Interviewer: The target is the STAS/SEC14 domain-containing protein from Chondromyces apiculatus.

Its sequence is: MEQTKLEAEGSPDRLTSPPPGPNYTLEERIGAHRVWLFPPDLVELQIRGDLSAPEMARLGSIFRRLSGELPWMLLSVDITHLGDLPASTRRTAAHQGHLALFAGCVMWGGSFMQRVLATMVWNAVRLLGQSHPMPPVTVVSTQAEAHAFLDTQRARRQA

The starting minibinder is: MTEAEKQLKKFLKDVLEALRKNGAKGKLADSIRDAAHDMIDQLEDKYDAQLRAAGLKPKSKKKKN

Computed backbone of the complex, before any changes:
């Protein structure tokens, strides 16, 4: 996704970070992390650094609130700057079960080892979280691949 | 233990072996090792609890690296 949203500034250096796209209706900050809602169905999460258990819990609260407002939603997670996911954070994610709120989830970016960590966490939440049906979940290298996966989930739902 | 749980345990062990074979070091490698060992322990504890509930004797646990 090319940068399509401009802050009210004339400096091109503010546009070097790849934003998730234009026309968001929600933006929340959780420490260094950010969440956007791009109507009608897309939640984008950008992780920067370590993700603590309180931060994970707050993400869960945001996702639960959005699930009450949207009939259907998708999750895209930029892990390019992902730090540690300590045991307390992993347990909070598994306990909250908020991934079941999405019809599809994708994590993208990051190094090979960051993607391995992400893959382990998804699988553990899926199999160690009791009675929590999980949506299709994948980990890919690029944002373009992530959006293609989510488009596949949209097409399957509409078919 | 279900087939999906067996496959997850195998995957976690394969990740740990790959990290060992490649000499992976640093904070991220440590996080992955910690997560993998923790999850393997949870899977083994779940299986042992199922054996006890069925009146069977669980195998002795082995120490993890």
């Amino acid at each position: 996704m090319e940068q399509t949203k401009l802050e009210a500034e004339g400096s091109p250096d503010r546009l070097t970070s790849p934003p998730p796209g234009p026309n968001y209706t929600l933006e929340e900050r959780i420490g260094a992390h950010r969440v956007w809602l791009f109507p009608p169905d897309l939640v984008e999460l950008q992780i920067r650094g370590d993700l603590s258990a309180p931060e994970m819990a707050r993400l869960g609260s945001i996702f639960r609130r959005l699930s009450g407002e949207l009939p259907w939603m998708l999750l895209s997670v930029d892990i390019t700057h992902l730090g540690d996911l300590p045991a307390s954070t992993r347990r909070t994610a598994a306990h909250q079960g908020h991934l079941a709120l999405f019809a599809g989830c994708v994590m993208w970016g990051g190094s090979f080892m960051q993607r391995v960590l992400a893959t382990m966490v998804w699988n553990a939440v899926r199999l160690l979280g009791q009675s929590h049906p999980m949506p299709p979940v994948t980990v890919v290298s690029t944002q373009a691949e992530a959006h293609a996966f989510l488009d596949t989930q949209r097409a399957r739902r509409q078919a | 233990m279900t087939e999906a749980e067996k496959q997850l345990k195998k995957f976690l062990k394969d990740v740990l072996e790959a990290l060992r074979k490649n000499g992976a070091k640093g904070k991220l490698a440590d996080s992955i090792r910690d997560a993998a060992h923790d999850m393997i322990d949870q899977l083994e504890d779940k299986y042992d609890a199922q054996l006890r509930a069925a009146g069977l004797k669980p195998k002795s646990k082995k120490k993890k690296n």

Designer: The structures and outcomes here are all computed predictions, not laboratory measurements.

Interviewer: Does the A29V/D38N design outperform the starting binder?

Designer: No, it is predicted to underperform badly. In the binder's second helix, Ala29 only grazes target Met113, while Asp38 forms a salt bridge with target Arg90. Asparagine gives up that charge, a plausible cost, but the design has no reliable pose to show which replacement matters.

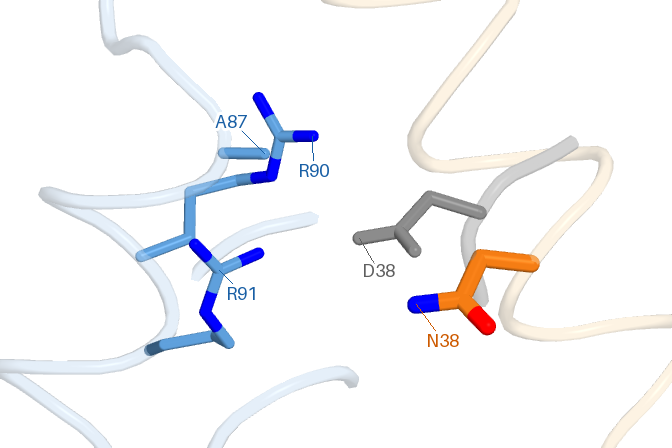
D38N beside target Ala87, Arg90 and Arg91, with the old side chain gray, the new one orange and target residues blue. Each close-up shows one of several predicted models, with close polar atoms joined by dashes; the text follows the consensus of the predictions, so the two can differ.

Interviewer: Any binding penalty from A24L/D38F?

Designer: Yes, a predicted penalty. Binder Ala24 lies in a loop without lasting target contact, and phenylalanine at 38 cannot form the salt bridge to target Arg90. I suspect the lost charge again, though the binder's placement is uncertain.

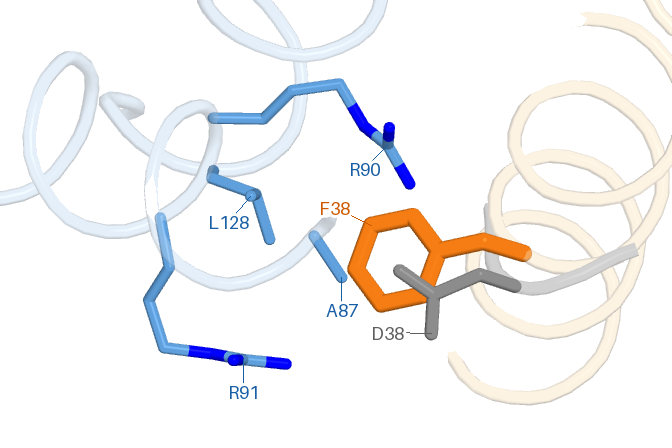
D38F with target Ala87, Arg90, Arg91 and Leu128.

Interviewer: If the starting binder acquires D34E/L43R, which way does binding move?

Designer: Sharply downward, the prediction says. Binder Asp34 pairs with target Arg90, and Leu43, farther along the second helix, rests against target Leu128. Glutamate keeps the charge, whereas arginine brings one to a hydrophobic contact. That makes L43R the likelier cause, with no dependable pose to confirm it.

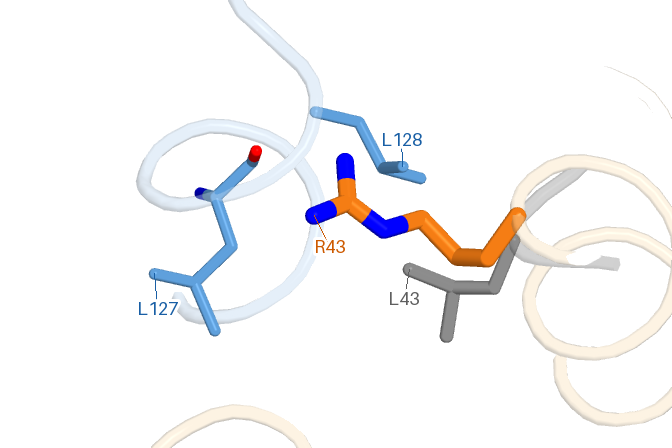
L43R laid onto the earlier design's pose, near target Leu127 and Leu128.

Interviewer: Consider F11K/I32F. Does it raise, lower or preserve binding?

Designer: It greatly lowers predicted binding. Binder Phe11, in the first helix, meets target Met120, and Ile32, in the second, sits against target Met113, Leu117 and Met120. No clear pose emerges. Lysine may be too polar for this greasy patch, or phenylalanine too bulky at 32.

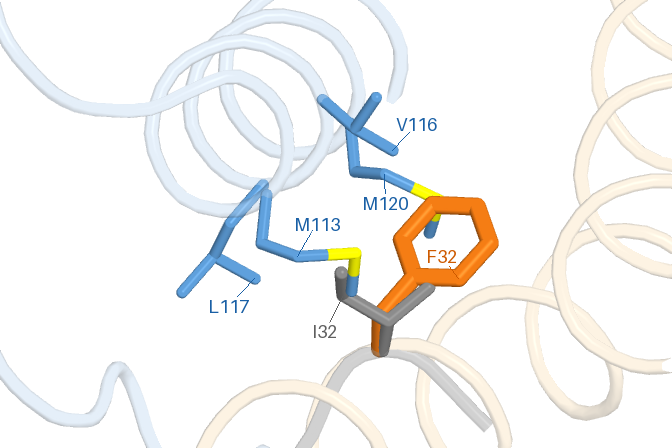
I32F among target Met113, Val116, Leu117 and Met120.

Interviewer: Does A4E/V15N make the binder less effective?

Designer: No, it is predicted to bind far more effectively, and becomes the best design so far. Both replacements are in the first helix. Glu4 keeps alanine's contact with target Leu127 and adds a salt bridge to target Arg126. Asn15 lies against target Met120, where valine met Val116, and binder Ala36 now reaches Met120 too. The charge pair and the shifted packing could each contribute.

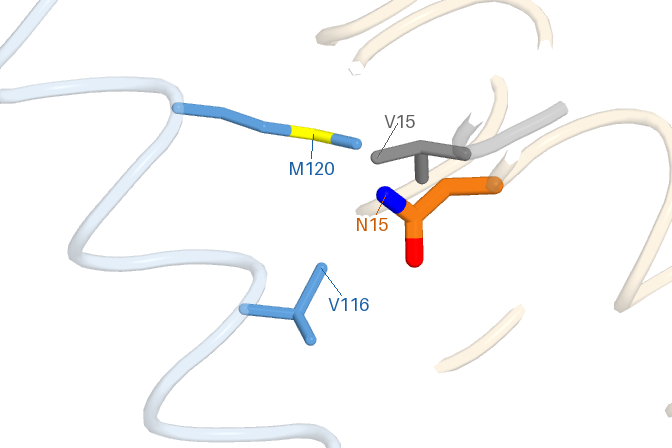
V15N beside target Val116 and Met120.

Interviewer: With those carried forward, does adding I32M/A35E outperform the best design so far?

Designer: No, its modelled binding falls far short. Binder Ile32 nestles among target Met113, Val116, Leu117 and Met120, and Ala35 touches target Arg90. Flexible methionine may fit less snugly, and glutamate may sit poorly beside that hydrophobic patch despite the nearby arginine. The new pose is too uncertain to tell.

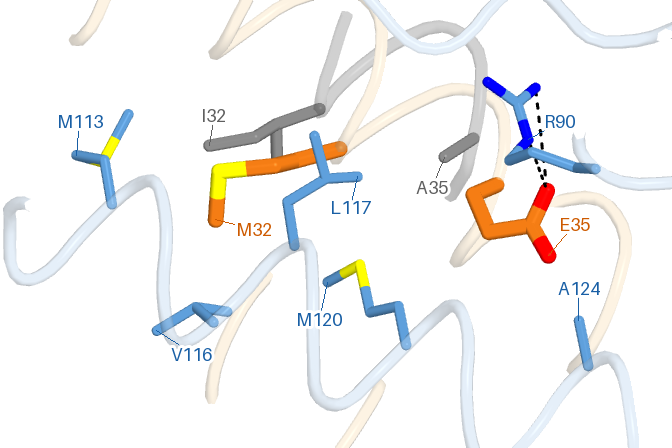
I32M/A35E with target residues including Arg90, Met113, Leu117 and Met120.

Interviewer: Is there a binding penalty from L8G/K46Y?

Designer: Yes, a heavy one is predicted, with no trustworthy pose. Binder Leu8 leans on target Asn123 and Leu127, while Lys46 only brushes target Leu127 and Leu128. Glycine removes a packing side chain and tends to destabilize helices, so it is my main suspect.

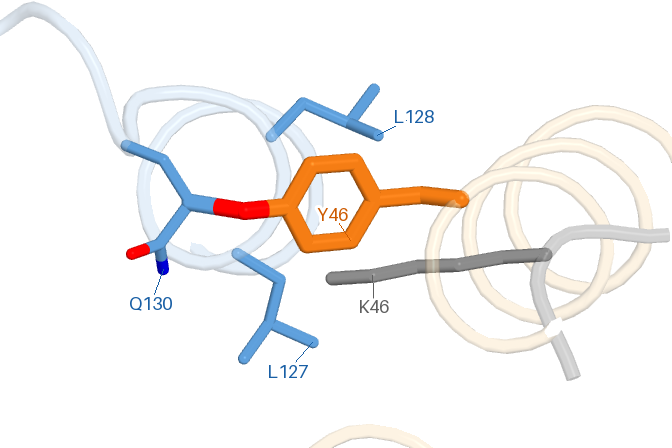
K46Y near target Leu127, Leu128 and Gln130.

Interviewer: Suppose the best design so far acquires K27A/L43Q. Where does binding go?

Designer: Steeply downward, as modelled. Alanine cannot keep binder Lys27's salt bridge to target Asp50, and glutamine puts a polar group where Leu43 meets target Leu128. Either could hurt, and the binder's position is unresolved.

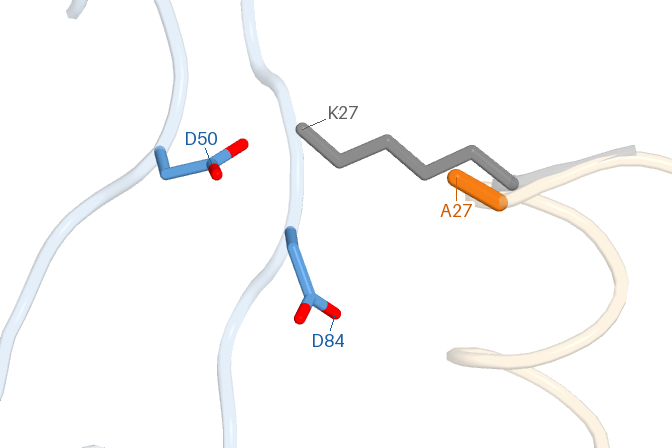
K27A with target Asp50 and Asp84.

Interviewer: Take L28M/A35F. Does it raise, lower or preserve binding?

Designer: It raises predicted binding, so both second-helix replacements are kept. Leu28 touched target Met113 and Gln114, whereas Met28 reaches target Gly83, Met113 and Leu117. Phe35 retains the contact with target Arg90 and spreads across Leu117, Met120, Val121 and Ala124. Broader hydrophobic coverage may explain the gain, although binder Phe11, Asn15 and Ala36 lose their packing against target Met120.

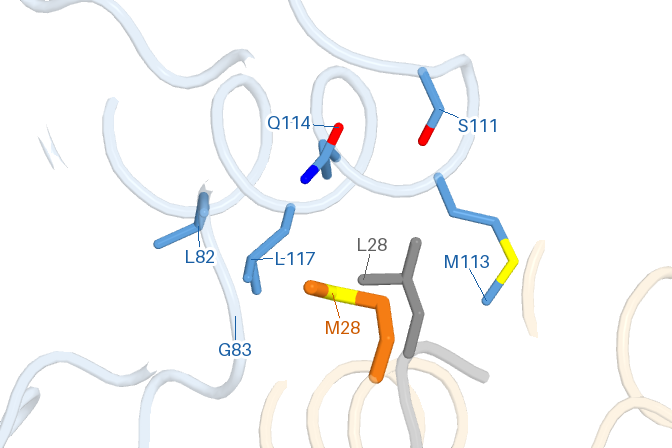
L28M amid target residues including Gly83, Met113, Gln114 and Leu117.

Interviewer: Does K27R/D34E render that binder less effective?

Designer: No, it is expected to bind about equally well, and is not adopted. Binder Arg27 still pairs with target Asp50, though lysine's contact with target Asp84 goes, and Glu34 still pairs with target Arg90. Conserving the charges seems sufficient, which adds to the suspicion on L43R earlier.

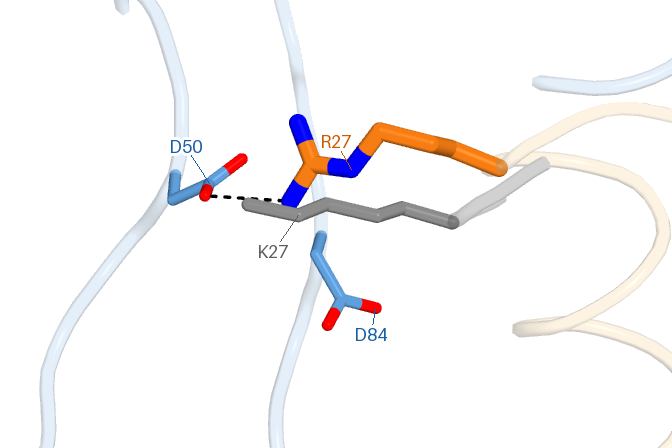
K27R beside target Asp50 and Asp84.

Interviewer: Does the S31N/F35Q design outperform the best design so far?

Designer: No, it underperforms by a wide predicted margin. Binder Ser31 hydrogen-bonds to target Asp84, and Phe35 covers a mostly hydrophobic surface. Asparagine may upset that bond's geometry, and polar glutamine may suit that surface poorly. Without a credible pose, both remain guesses.

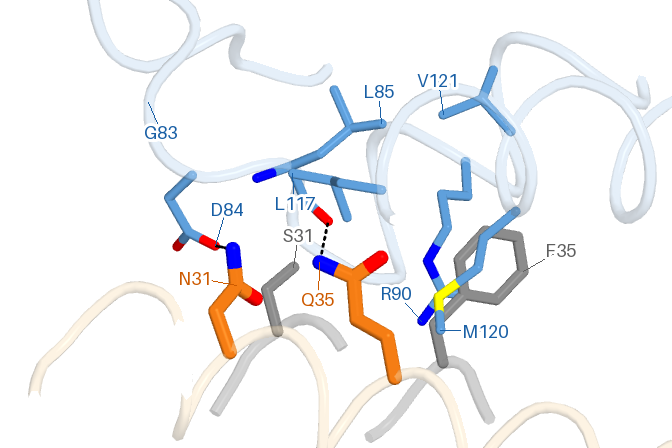
S31N/F35Q with target residues including Asp84, Arg90, Leu117 and Met120.

Interviewer: Any penalty from N15V/A36V?

Designer: Yes, computed binding is weaker. Binder Asn15 and Ala36 hardly reach target Val116 and Met120, respectively, and the valines both make real contact there. Those added contacts don't explain the loss. It does fit with asparagine being useful at 15, though A36V could be responsible.

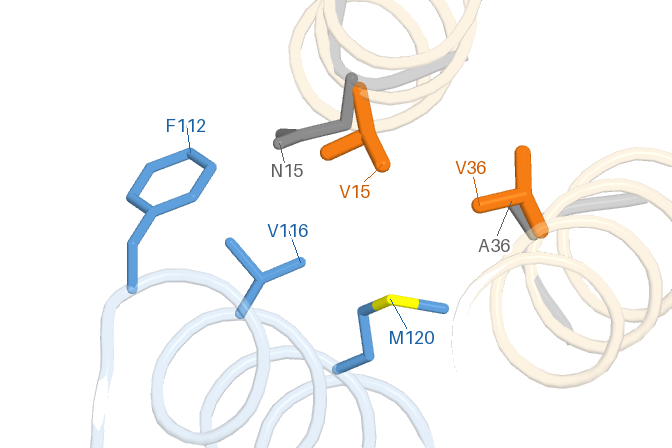
N15V/A36V near target Phe112, Val116 and Met120.

Interviewer: If the best design so far takes on N15L/F35W, which direction does binding move?

Designer: Downward, by the prediction. Binder Trp35 touches the same target residues as phenylalanine, and Leu15 settles against target Val116. Binder Leu19 gains target Met113, while Leu12 loses target Met120. The cause is unclear, but a hydrophobic residue at 15 again accompanies a decline.

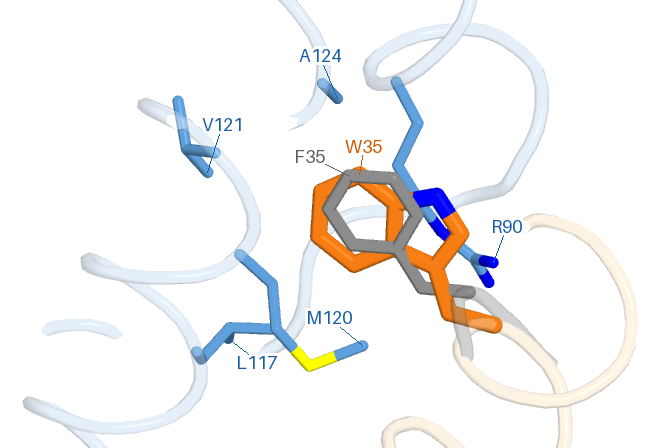
F35W against target Arg90, Leu117, Met120, Val121 and Ala124.

Interviewer: Consider S31Y/M39L. Is binding raised, lowered or preserved?

Designer: Predicted binding is lowered a great deal. Binder Tyr31 trades serine's hydrogen bond to target Asp84 for bonds to Arg90 and the Leu85 backbone, with added packing. Leu39 keeps target Met120 and Ala124 but drops Asn123 and Leu128. The binder also loses Asp34's bridge to Arg90, Leu43's contact with Leu128 and Lys27's with Asp84. Those losses along the second helix probably outweigh tyrosine's additions.

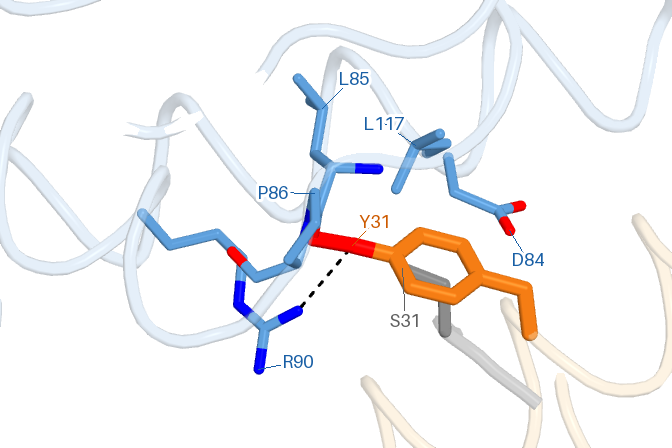
S31Y with target Asp84, Leu85, Pro86, Arg90 and Leu117.

Interviewer: Does L8F/F35A leave the binder less effective?

Designer: No, it is predicted to be more effective, and is now the best design so far. Binder Phe8 keeps leucine's contacts with target Asn123 and Leu127 and adds Met120 and Ala124. Ala35 touches only target Arg90, but binder Phe11, Asn15 and Ala36 regain target Met120. My inference is that a ring at 8 covers some of the same surface as one at 35 while letting its neighbours pack.

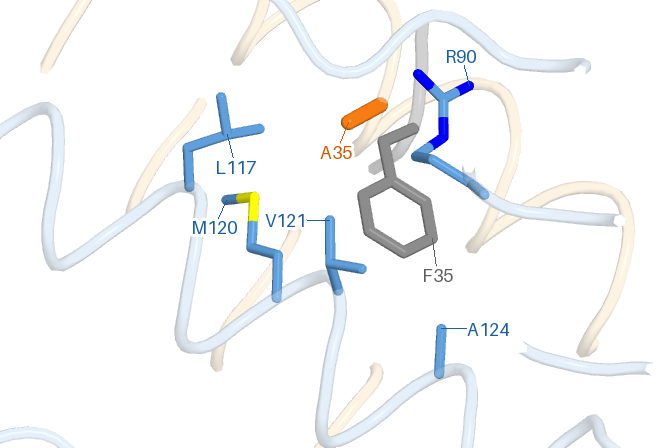
F35A beside target Arg90, Leu117, Met120, Val121 and Ala124.

Interviewer: Does F8H/L43F outperform that design?

Designer: No, it is modelled to underperform. Binder His8 hydrogen-bonds to target Asn123 and keeps Leu127, but gives up Met120 and Ala124. Phe43 touches target Leu127 as well as Leu128. The smaller, more polar ring at 8 may be the cost, though Phe43 cannot be cleared.

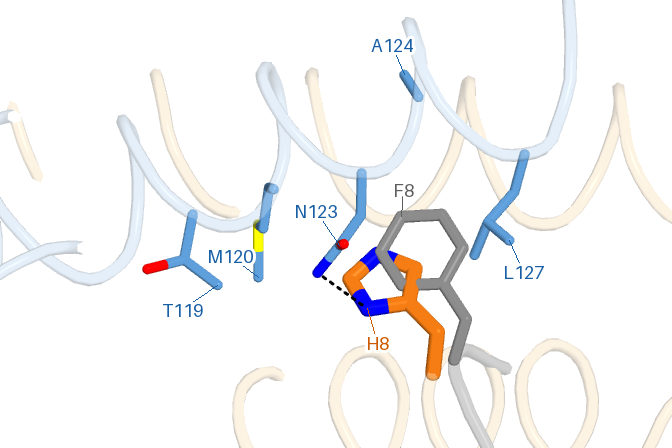
F8H with target Thr119, Met120, Asn123, Ala124 and Leu127.

Interviewer: Does F8M/I32R carry a binding penalty?

Designer: Yes, a large predicted one. Binder Met8 loses the ring's contacts with target Met120 and Ala124, and Met28 slips off target Gly83. Arg32 meets the same hydrophobic residues as isoleucine, but burying a charge there without a partner is probably costly.

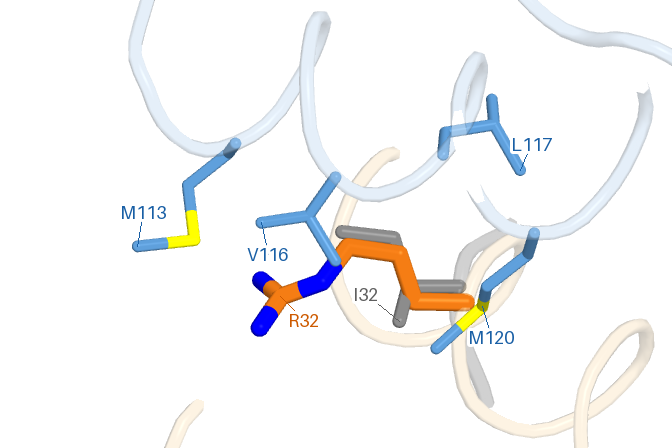
I32R among target Met113, Val116, Leu117 and Met120.

Interviewer: If the best design so far acquires E4Q/K27I, which way does binding move?

Designer: Probably nowhere, as the prediction stays about flat, so neither is kept. Binder Gln4 swaps the salt bridge to target Arg126 for a hydrogen bond and loses Leu127. Ile27 gives up the bridge to target Asp50 and finds no stable contact. Both bridges look dispensable here, which points toward L43Q in the earlier K27A/L43Q design.

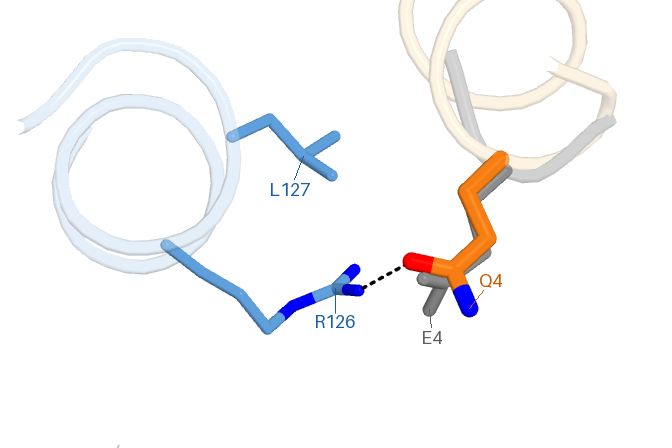
E4Q beside target Arg126 and Leu127.

Interviewer: Which design is best overall?

Designer: The one carrying A4E/L8F/V15N/L28M. It is predicted to bind far better than the start, with a confidently modelled interface.

Its sequence is: MTEEEKQFKKFLKDNLEALRKNGAKGKMADSIRDAAHDMIDQLEDKYDAQLRAAGLKPKSKKKKN

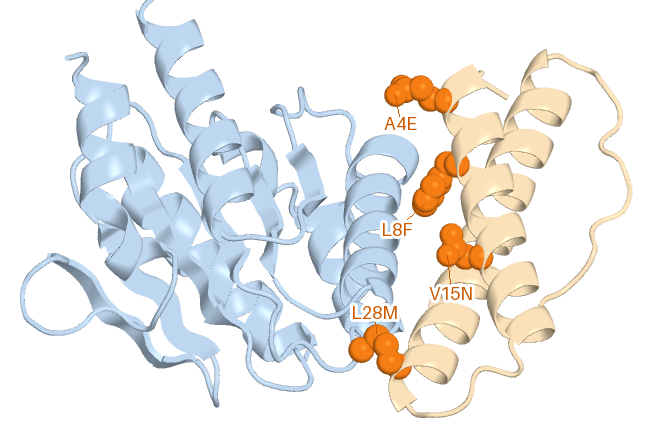
The whole final complex, with the target pale blue, the binder pale orange and side chains that differ from the start as orange spheres.

Interviewer: What does this target want from a binder?

Designer: The replacements come in pairs, so individual preferences are inferred. The predictions favor hydrophobic coverage of the target's helical surface from Met113 to Leu128. On the binder, that means phenylalanine at 8 and 11, isoleucine at 32, methionine at 28 and 39, and leucine at 43. Position 35 accepts phenylalanine alongside Leu8, but alanine alongside Phe8 does better. At 15, designs with asparagine fare better than those with valine or leucine.

Around that core, the predictions favor a small hydrogen-bonding serine at 31 for target Asp84, and acidic residues at 34 and 38 for target Arg90, with Asp38 also reaching target Arg91. Glutamate or glutamine at 4 can engage target Arg126, and the charge at 27 seems optional. They argue against charged or polar side chains at 11, 35 and 43, glycine at 8, and extra bulk or charge at 32, as well as new contacts that come at the expense of existing ones along the second helix.